Our target is a small bacterial protein of the UPF0434 family, KJ682_01630. The site combines a helix near its N terminus with neighboring loops and a later helical turn, presenting hydrophobic side chains alongside charged ones.

Here is the target: MLDPKLLEILACPACRQPVTPDEAHAWLYCRKCAVRYRVEDGIPIMLVEEAEKWDPAREQAGPGTQDREQG

And here is the nanobody we start from: EVQLVESGGGLVQPGGSLRLSCAASGSISSDGYMAWYRQAPGKGRELVAGIDSDGDAYYADSVKGRFTISRDNAKNTLYLQMNSLRPEDTAVYYCAFLVIDEETYSLLAYWGQGTLVTVSS

In silico complex, binder last:
Amino acid sequence: MLDPKLLEILACPACRQPVTPDEAHAWLYCRKCAVRYRVEDGIPIMLVEEAEKWDPAREQAGPGTQDREQG
Amino acid sequence: EVQLVESGGGLVQPGGSLRLSCAASGSISSDGYMAWYRQAPGKGRELVAGIDSDGDAYYADSVKGRFTISRDNAKNTLYLQMNSLRPEDTAVYYCAFLVIDEETYSLLAYWGQGTLVTVSS
Repeated sequence: MLDPKLLEILACPACRQPVTPDEAHAWLYCRKCAVRYRVEDGIPIMLVEEAEKWDPAREQAGPGTQDREQG
Repeated sequence: EVQLVESGGGLVQPGGSLRLSCAASGSISSDGYMAWYRQAPGKGRELVAGIDSDGDAYYADSVKGRFTISRDNAKNTLYLQMNSLRPEDTAVYYCAFLVIDEETYSLLAYWGQGTLVTVSS
């Protein structure tokens, strides 16, 4: 679980836009860059070289999701 | 560059108290966030309490009302007062200093070595 105060200051290191956590606080997503950053041992790994590509349409592969982010 | 040294861990009975200290040295950023994390055997590391440079504190639900985080900026020292300790508080407790690198926007994390807290009857 990440401290809300820490979440407020975090930004995507590539584009500097706000990032969005998932429910488990395991990943931080940047929709603009279509990447995600892992949270490891309670610490966000906010490094451009550690970004994983993330397909917003693939996030919708979980049936039953009521809202989805459009990319 | 930033070095963190924890102390104050030990063995205590349920209901007891301990005070952890974390001395920070080296190149300290003015806007750093400090926190205590803990890792129980076989589990991931979790946030216990955090405190920003203004002294605003955050606590995990599992420790609210029992633990108090504080920070002495003149001594660059972080404290965790742990009261009403329970067996489930048994873990290695880590001090952390987190700061945003203004050039790269990366989050830099510095960790201490950890101090063991054992709560056992």

Every structure and outcome here is computed rather than measured, with each substitution judged by its effect on a predicted interface. Numbering runs sequentially along each chain, without an antibody scheme.

At the start, the binder's CDR1 and CDR2 meet target Asp3, Pro4 and Lys5, while CDR3 and the framework cover the loop around target Ile43. Each round modifies the parent sequence, meaning the best design so far, and only a variant that comes out ahead replaces it.

## Round 1: S106N

We begin in CDR3 with S106N, replacing a serine that hydrogen-bonds to the backbone of target Met46. Predicted binding is improved, and we keep the substitution. The asparagine rests against target Leu47 and bonds to the Val48 backbone, though the gain could equally come from removing serine.

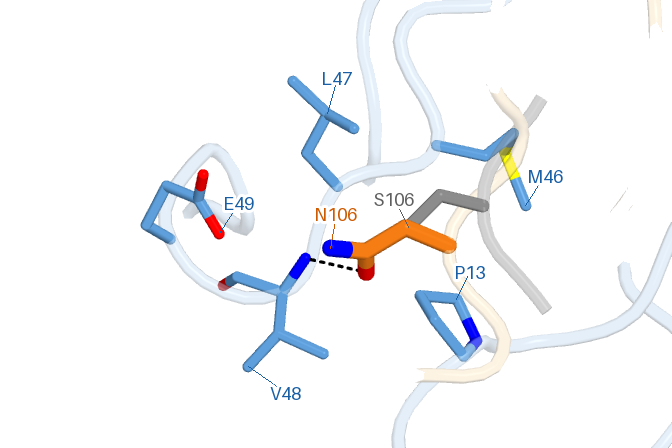
S106N near target Met46, Leu47 and Val48, with the old side chain gray, the new one orange and target residues blue. Only one of the repeated predictions is pictured each time, with dashes for its possible hydrogen bonds; the discussion ignores those that don't recur across predictions.

## Round 2: A109V

Further along CDR3, A109V changes an alanine with no consistent target contact. The variant comes out ahead in the prediction and becomes the parent sequence. Valine reaches target Ile43, so its extra methyl groups probably bury more hydrophobic surface.

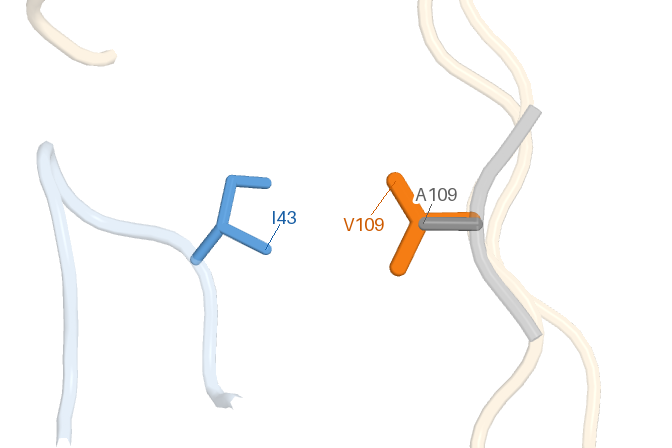
A109V beside target Ile43.

## Round 3: L107F

L107F replaces a CDR3 leucine that nestles against target Leu10, Pro44 and Met46, with a main-chain hydrogen bond to Met46. The calculation strongly disfavors it. Phenylalanine keeps those contacts and adds target Leu6, but binder Tyr37 leaves target Gly42. The ring may be too bulky to sit comfortably here.

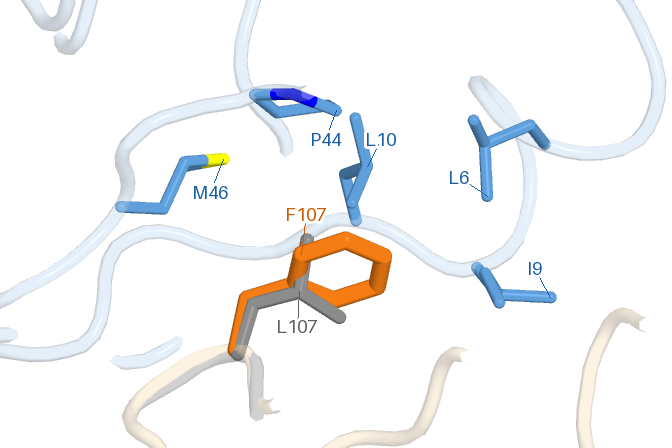
L107F among target Leu6, Leu10, Pro44 and Met46.

## Round 4: D52N and Y58H

Now we move to CDR2 for D52N and Y58H. The aspartate lies against target Lys5, and the tyrosine against target Asp3 and Pro4. The pair is favored by the calculation, and both carry forward.

Histidine adds a hydrogen bond to target Asp3, while asparagine only grazes target Lys5 and Glu8. That lysine gains contact with binder Tyr33 and loses its salt bridge to binder Asp56. The new bond could help, as could removing negative charge near Glu8, but we cannot separate them.

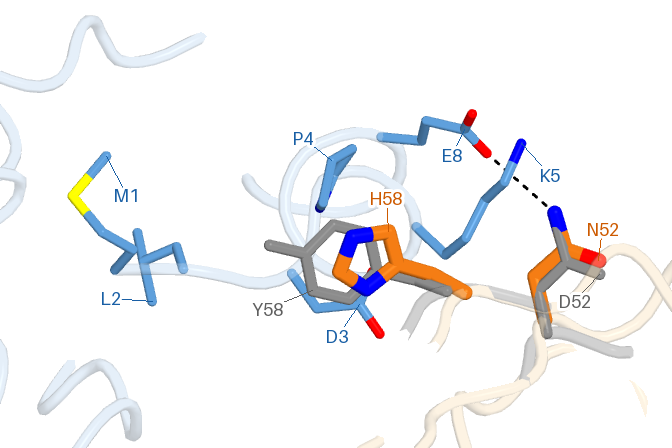
D52N and Y58H with target Asp3, Pro4, Lys5 and Glu8.

## Round 5: A57Y and Y105E

A57Y changes a CDR2 alanine that just brushes target Lys5. Y105E replaces a CDR3 tyrosine that lies on target Pro13 and Arg16, hydrogen-bonding to the arginine. Predicted binding is sharply reduced.

The new tyrosine still hardly meets the target, while glutamate retains both neighbors and forms a salt bridge with Arg16. Perhaps charge pairing cannot replace the ring's surface, although either substitution could be responsible.

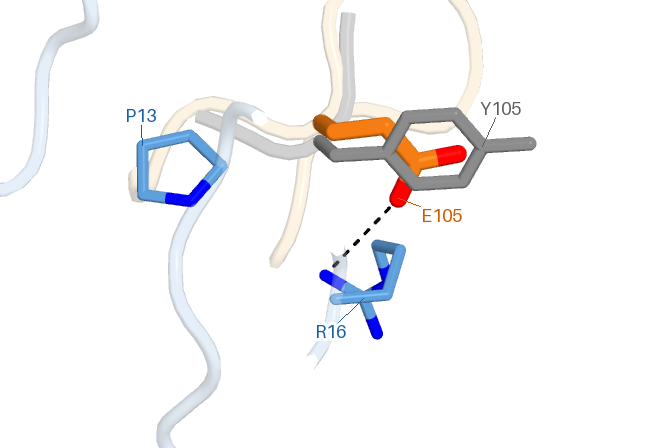
Y105E beside target Pro13 and Arg16.

## Round 6: Y33F

In CDR1, Y33F alters a tyrosine that touches target Asp3, Lys5 and Leu6 and hydrogen-bonds to Asp3. This is expected to hurt. Phenylalanine preserves the packing but has no hydroxyl, which points to the missing hydrogen bond as the cost.

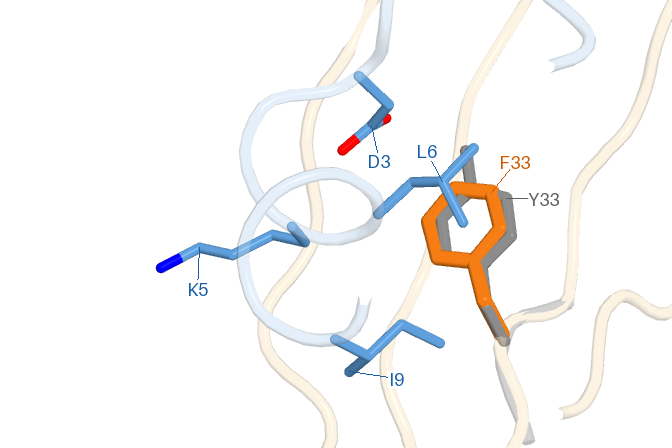
Y33F with target Asp3, Lys5 and Leu6.

## Round 7: N106G

N106G removes the CDR3 side chain that meets target Leu47 and bonds to the Val48 backbone. Predicted binding is essentially unchanged, and asparagine stays. Glycine only skims target Pro13, Met46 and Leu47, so asparagine's contacts look dispensable. Both residues may suit the loop's shape better than serine does.

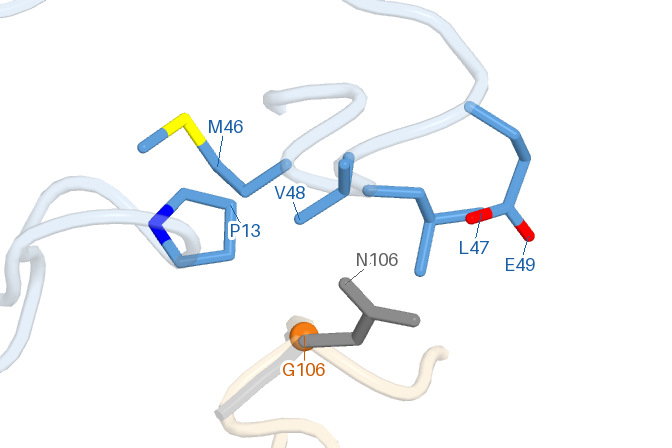
N106G near target Pro13, Met46, Leu47 and Val48.

## Round 8: I51R and D54G

I51R and D54G change CDR2 residues that have no stable contact with the target. Together they come out ahead in the prediction and join the parent sequence.

Arginine barely reaches target Asp3 and Lys5, and glycine makes no lasting contact. But look at binder Asn52: it now hydrogen-bonds to target Glu8 and the Lys5 backbone, and sits against Lys5 and Ile9. Meanwhile, binder Asp56 stops packing against that lysine. The benefit may be indirect, through a resettled loop.

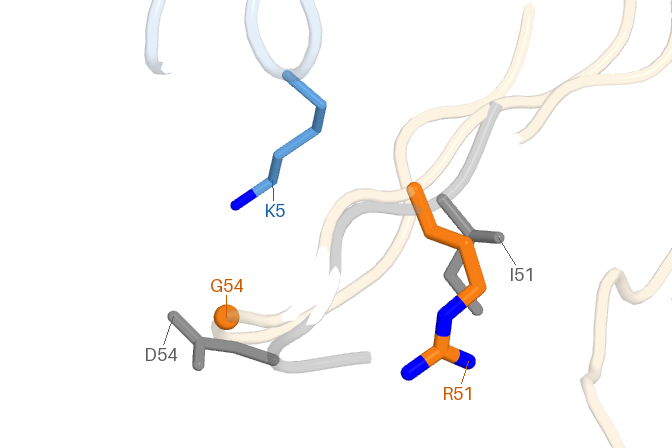
I51R and D54G with target Lys5.

## Round 9: G32S and L107Y

G32S changes a CDR1 glycine that grazes target Ile9, while L107Y replaces the leucine on target Leu10, Pro44 and Met46. The variant comes out behind in the prediction.

Serine remains peripheral. Tyrosine bonds to the backbones of target Ile9 and Ala11 but gives up Pro44, and binder Leu98 shifts from target Ile43 to Pro44. The added hydrogen bonds may not repay the disturbed packing.

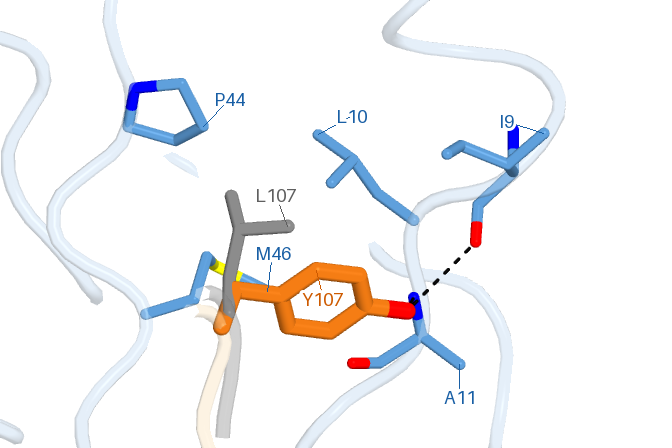
L107Y among target Ile9, Leu10, Ala11, Pro44 and Met46.

## Round 10: G32W and L98A

G32W enlarges that same glycine near target Ile9, and L98A shortens a CDR3 leucine touching target Leu6 and Ile43. This is expected to hurt badly. Tryptophan finds target Ala11, but alanine has no steady contact. Losing the hydrophobic bridge between helix and loop is a plausible cause, though tryptophan's bulk may contribute.

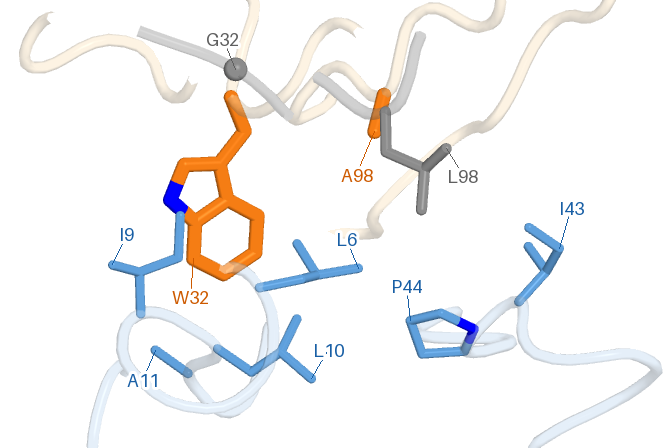
G32W and L98A with target Leu6, Ile9, Ala11 and Ile43.

## Round 11: D31Y and Y105M

D31Y replaces a CDR1 aspartate in marginal contact with target Ile9, and Y105M replaces the ring on target Pro13 and Arg16. The calculation disfavors the pair.

The new tyrosine finds no steady partner, methionine keeps both neighbors, and binder Asp56 trades its backbone hydrogen bond to target Lys5 for packing and a salt bridge. These contacts offer no clear explanation.

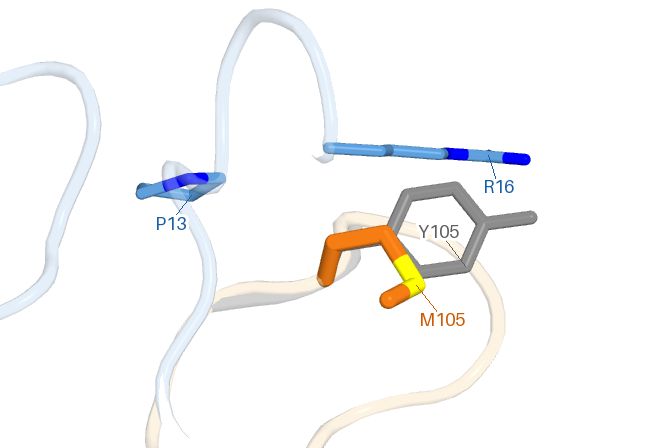
Y105M beside target Pro13 and Arg16.

## Round 12: Y33E

Y33E puts an acid in place of the tyrosine that bonds to target Asp3 and touches Lys5 and Leu6. Predicted binding is greatly reduced. The complex cannot be modelled reliably, so the new contacts are unknown. Losing the ring while bringing negative charge toward Asp3 is a likely problem.

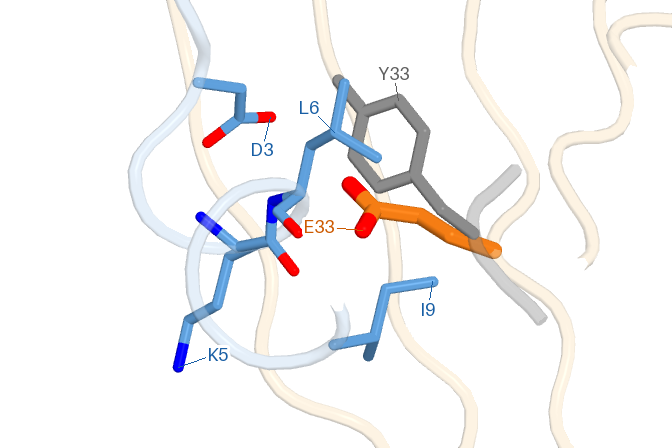
Y33E laid onto the earlier design's pose, with target Asp3, Lys5 and Leu6.

## Round 13: H58Y

H58Y restores the original tyrosine where histidine now touches target Asp3 and Pro4. It falls far behind in the prediction. Tyrosine keeps only Asp3, binder Tyr33 loses target Lys5, and binder Asn52 loses its hydrogen bonds. In this setting, the smaller ring seems to let its neighbors settle against the helix.

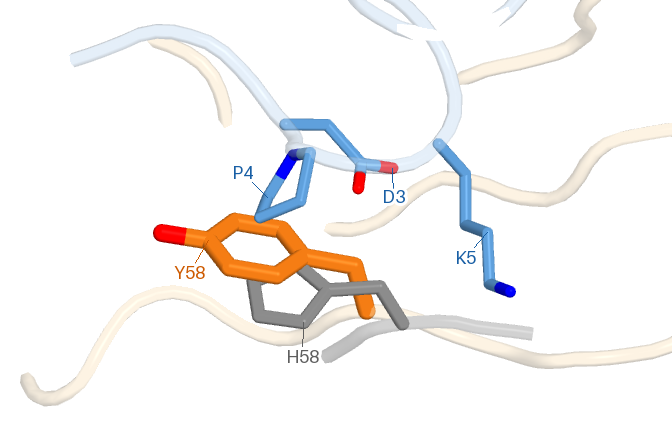
H58Y with target Asp3, Pro4 and Lys5.

## Round 14: G32S and L107F

Next, G32S at the glycine near target Ile9 accompanies L107F at the leucine on target Leu10, Pro44 and Met46. The combination is strongly disfavored by the calculation. Serine makes no consistent contact, and phenylalanine lets go of Pro44. Given round 3, we can reasonably suspect the ring.

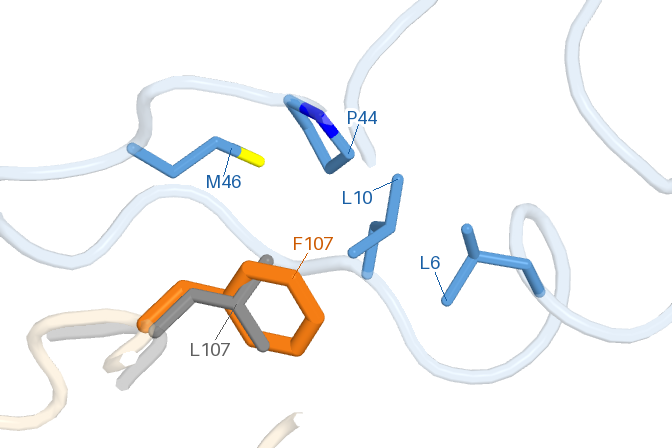
L107F with target Leu6, Leu10, Pro44 and Met46.

## Round 15: Y33F

Y33F returns on the current parent sequence, where the tyrosine still bonds to target Asp3 and touches Lys5 and Leu6. Once again, predicted binding is reduced. The packing survives and the bond disappears, strengthening the case for the hydroxyl.

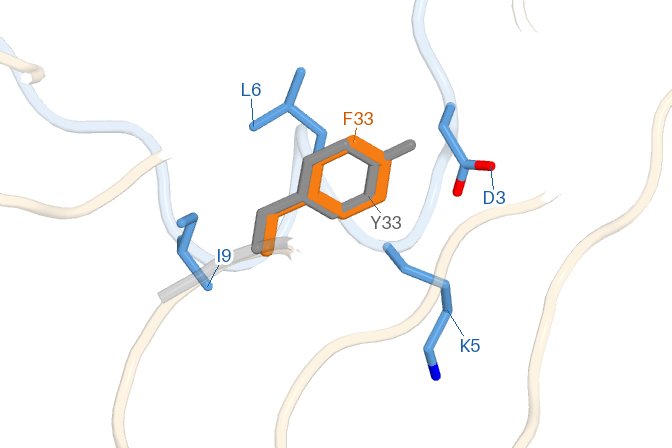
Y33F near target Asp3, Lys5, Leu6 and Ile9.

## Round 16: Y33V and H58D

Y33V replaces that tyrosine on target Asp3, Lys5 and Leu6, while H58D replaces the histidine on target Asp3 and Pro4. The variant comes out far behind in the prediction.

Valine retains only Lys5. The new aspartate touches Pro4 and forms a salt bridge with Lys5, but sits near the similarly charged Asp3. Binder Asn52 also loses its hydrogen bonds. Repulsion and lost packing probably both contribute.

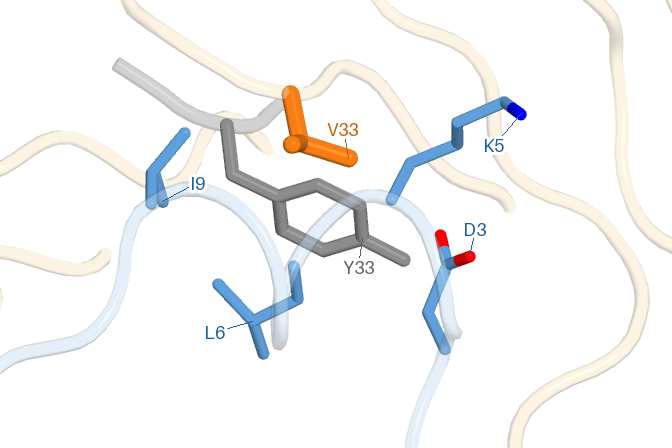
Y33V with target Asp3, Lys5 and Leu6.

## Round 17: N52D and D56S

N52D changes the asparagine bonded to target Glu8 and the Lys5 backbone. D56S changes a CDR2 aspartate whose own backbone bonds to that lysine. The pair is expected to hurt.

Those bonds vanish, serine merely brushes Lys5, and the new aspartate lies close to Glu8. Swapping a hydrogen-bond donor for a like charge is a likely cause, though it is not tested alone.

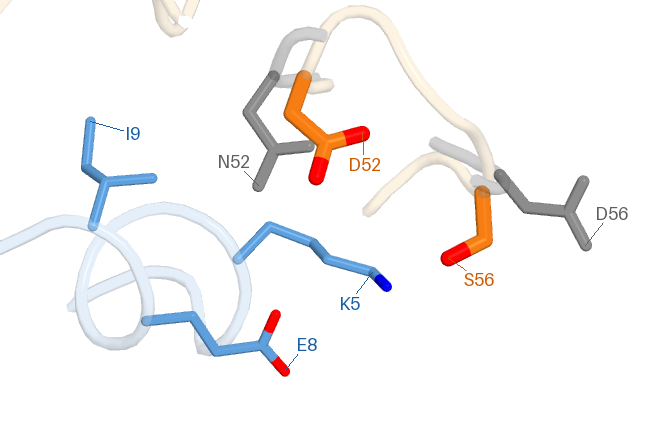
N52D and D56S with target Lys5, Glu8 and Ile9.

## Round 18: D56Y

D56Y alone now replaces the aspartate whose backbone bonds to target Lys5. The prediction is about level, so the parent sequence stands. Tyrosine makes the same main-chain bond, suggesting that this side chain matters little.

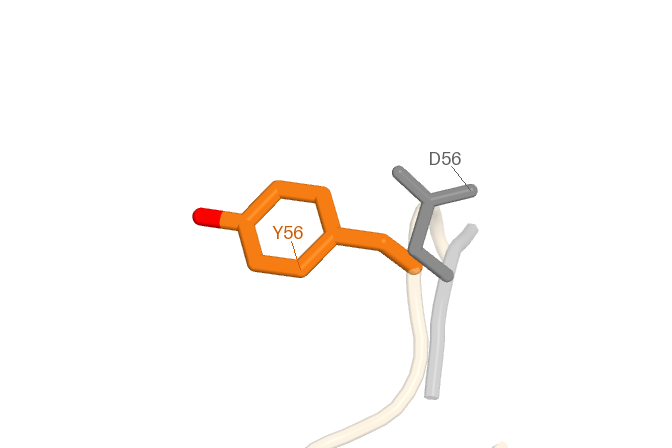
D56Y, with no target residue close enough to be drawn.

## Round 19: N52W

N52W replaces the asparagine that rests on target Lys5 and Ile9 and bonds to Glu8 and the Lys5 backbone. The calculation disfavors it.

Tryptophan lies against target Leu6 and Ile9 without those bonds. Other contacts shift too: binder Ile100 gains target Ile9, while binder Asp56 loses its bond to target Lys5. Added hydrophobic contact apparently cannot replace the polar network.

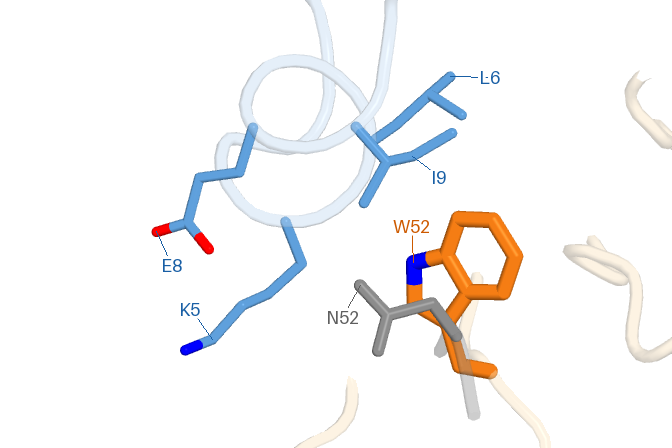
N52W among target Lys5, Leu6, Glu8 and Ile9.

## What this target wants

The best design is the one from round 8, carrying I51R, D52N, D54G, Y58H, S106N and A109V. It comes out far ahead of the start in the prediction, with a confidently modelled interface.

Here is its sequence: EVQLVESGGGLVQPGGSLRLSCAASGSISSDGYMAWYRQAPGKGRELVAGRNSGGDAHYADSVKGRFTISRDNAKNTLYLQMNSLRPEDTAVYYCAFLVIDEETYNLLVYWGQGTLVTVSS

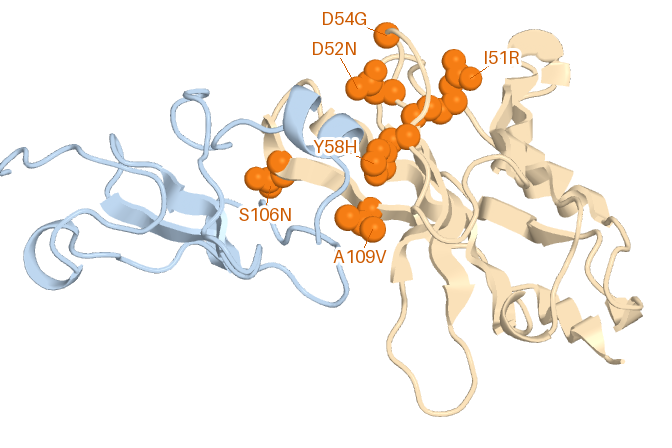
The final complex, with the target pale blue, the binder pale orange and side chains that differ from the start as orange spheres.

Against the target's hydrophobic patch, the predictions favor medium-sized aliphatic side chains in CDR3. Binder Leu107 covers target Leu10, Pro44 and Met46, and binder Leu98 spans target Leu6 and Ile43. Binder Val109 joins framework Tyr37 and Trp111 around that isoleucine.

At the target's N-terminal helix, they favor well-placed polar groups: binder Tyr33 bonding to target Asp3, a neutral Asn52 bonding to target Glu8 and the Lys5 backbone, and a compact His58 over target Asp3 and Pro4. Binder Tyr105 also looks worth keeping against target Pro13 and Arg16, though it only ever changes alongside another residue. Binder positions 56 and 106 appear more tolerant.

The predictions argue against aromatic rings at binder positions 52 and 107, tyrosine at 58, losing the hydroxyl at 33, and acids facing target Asp3 or Glu8. An extra contact or salt bridge is not enough on its own to improve predicted binding, so judge each substitution by what its neighbors keep as well.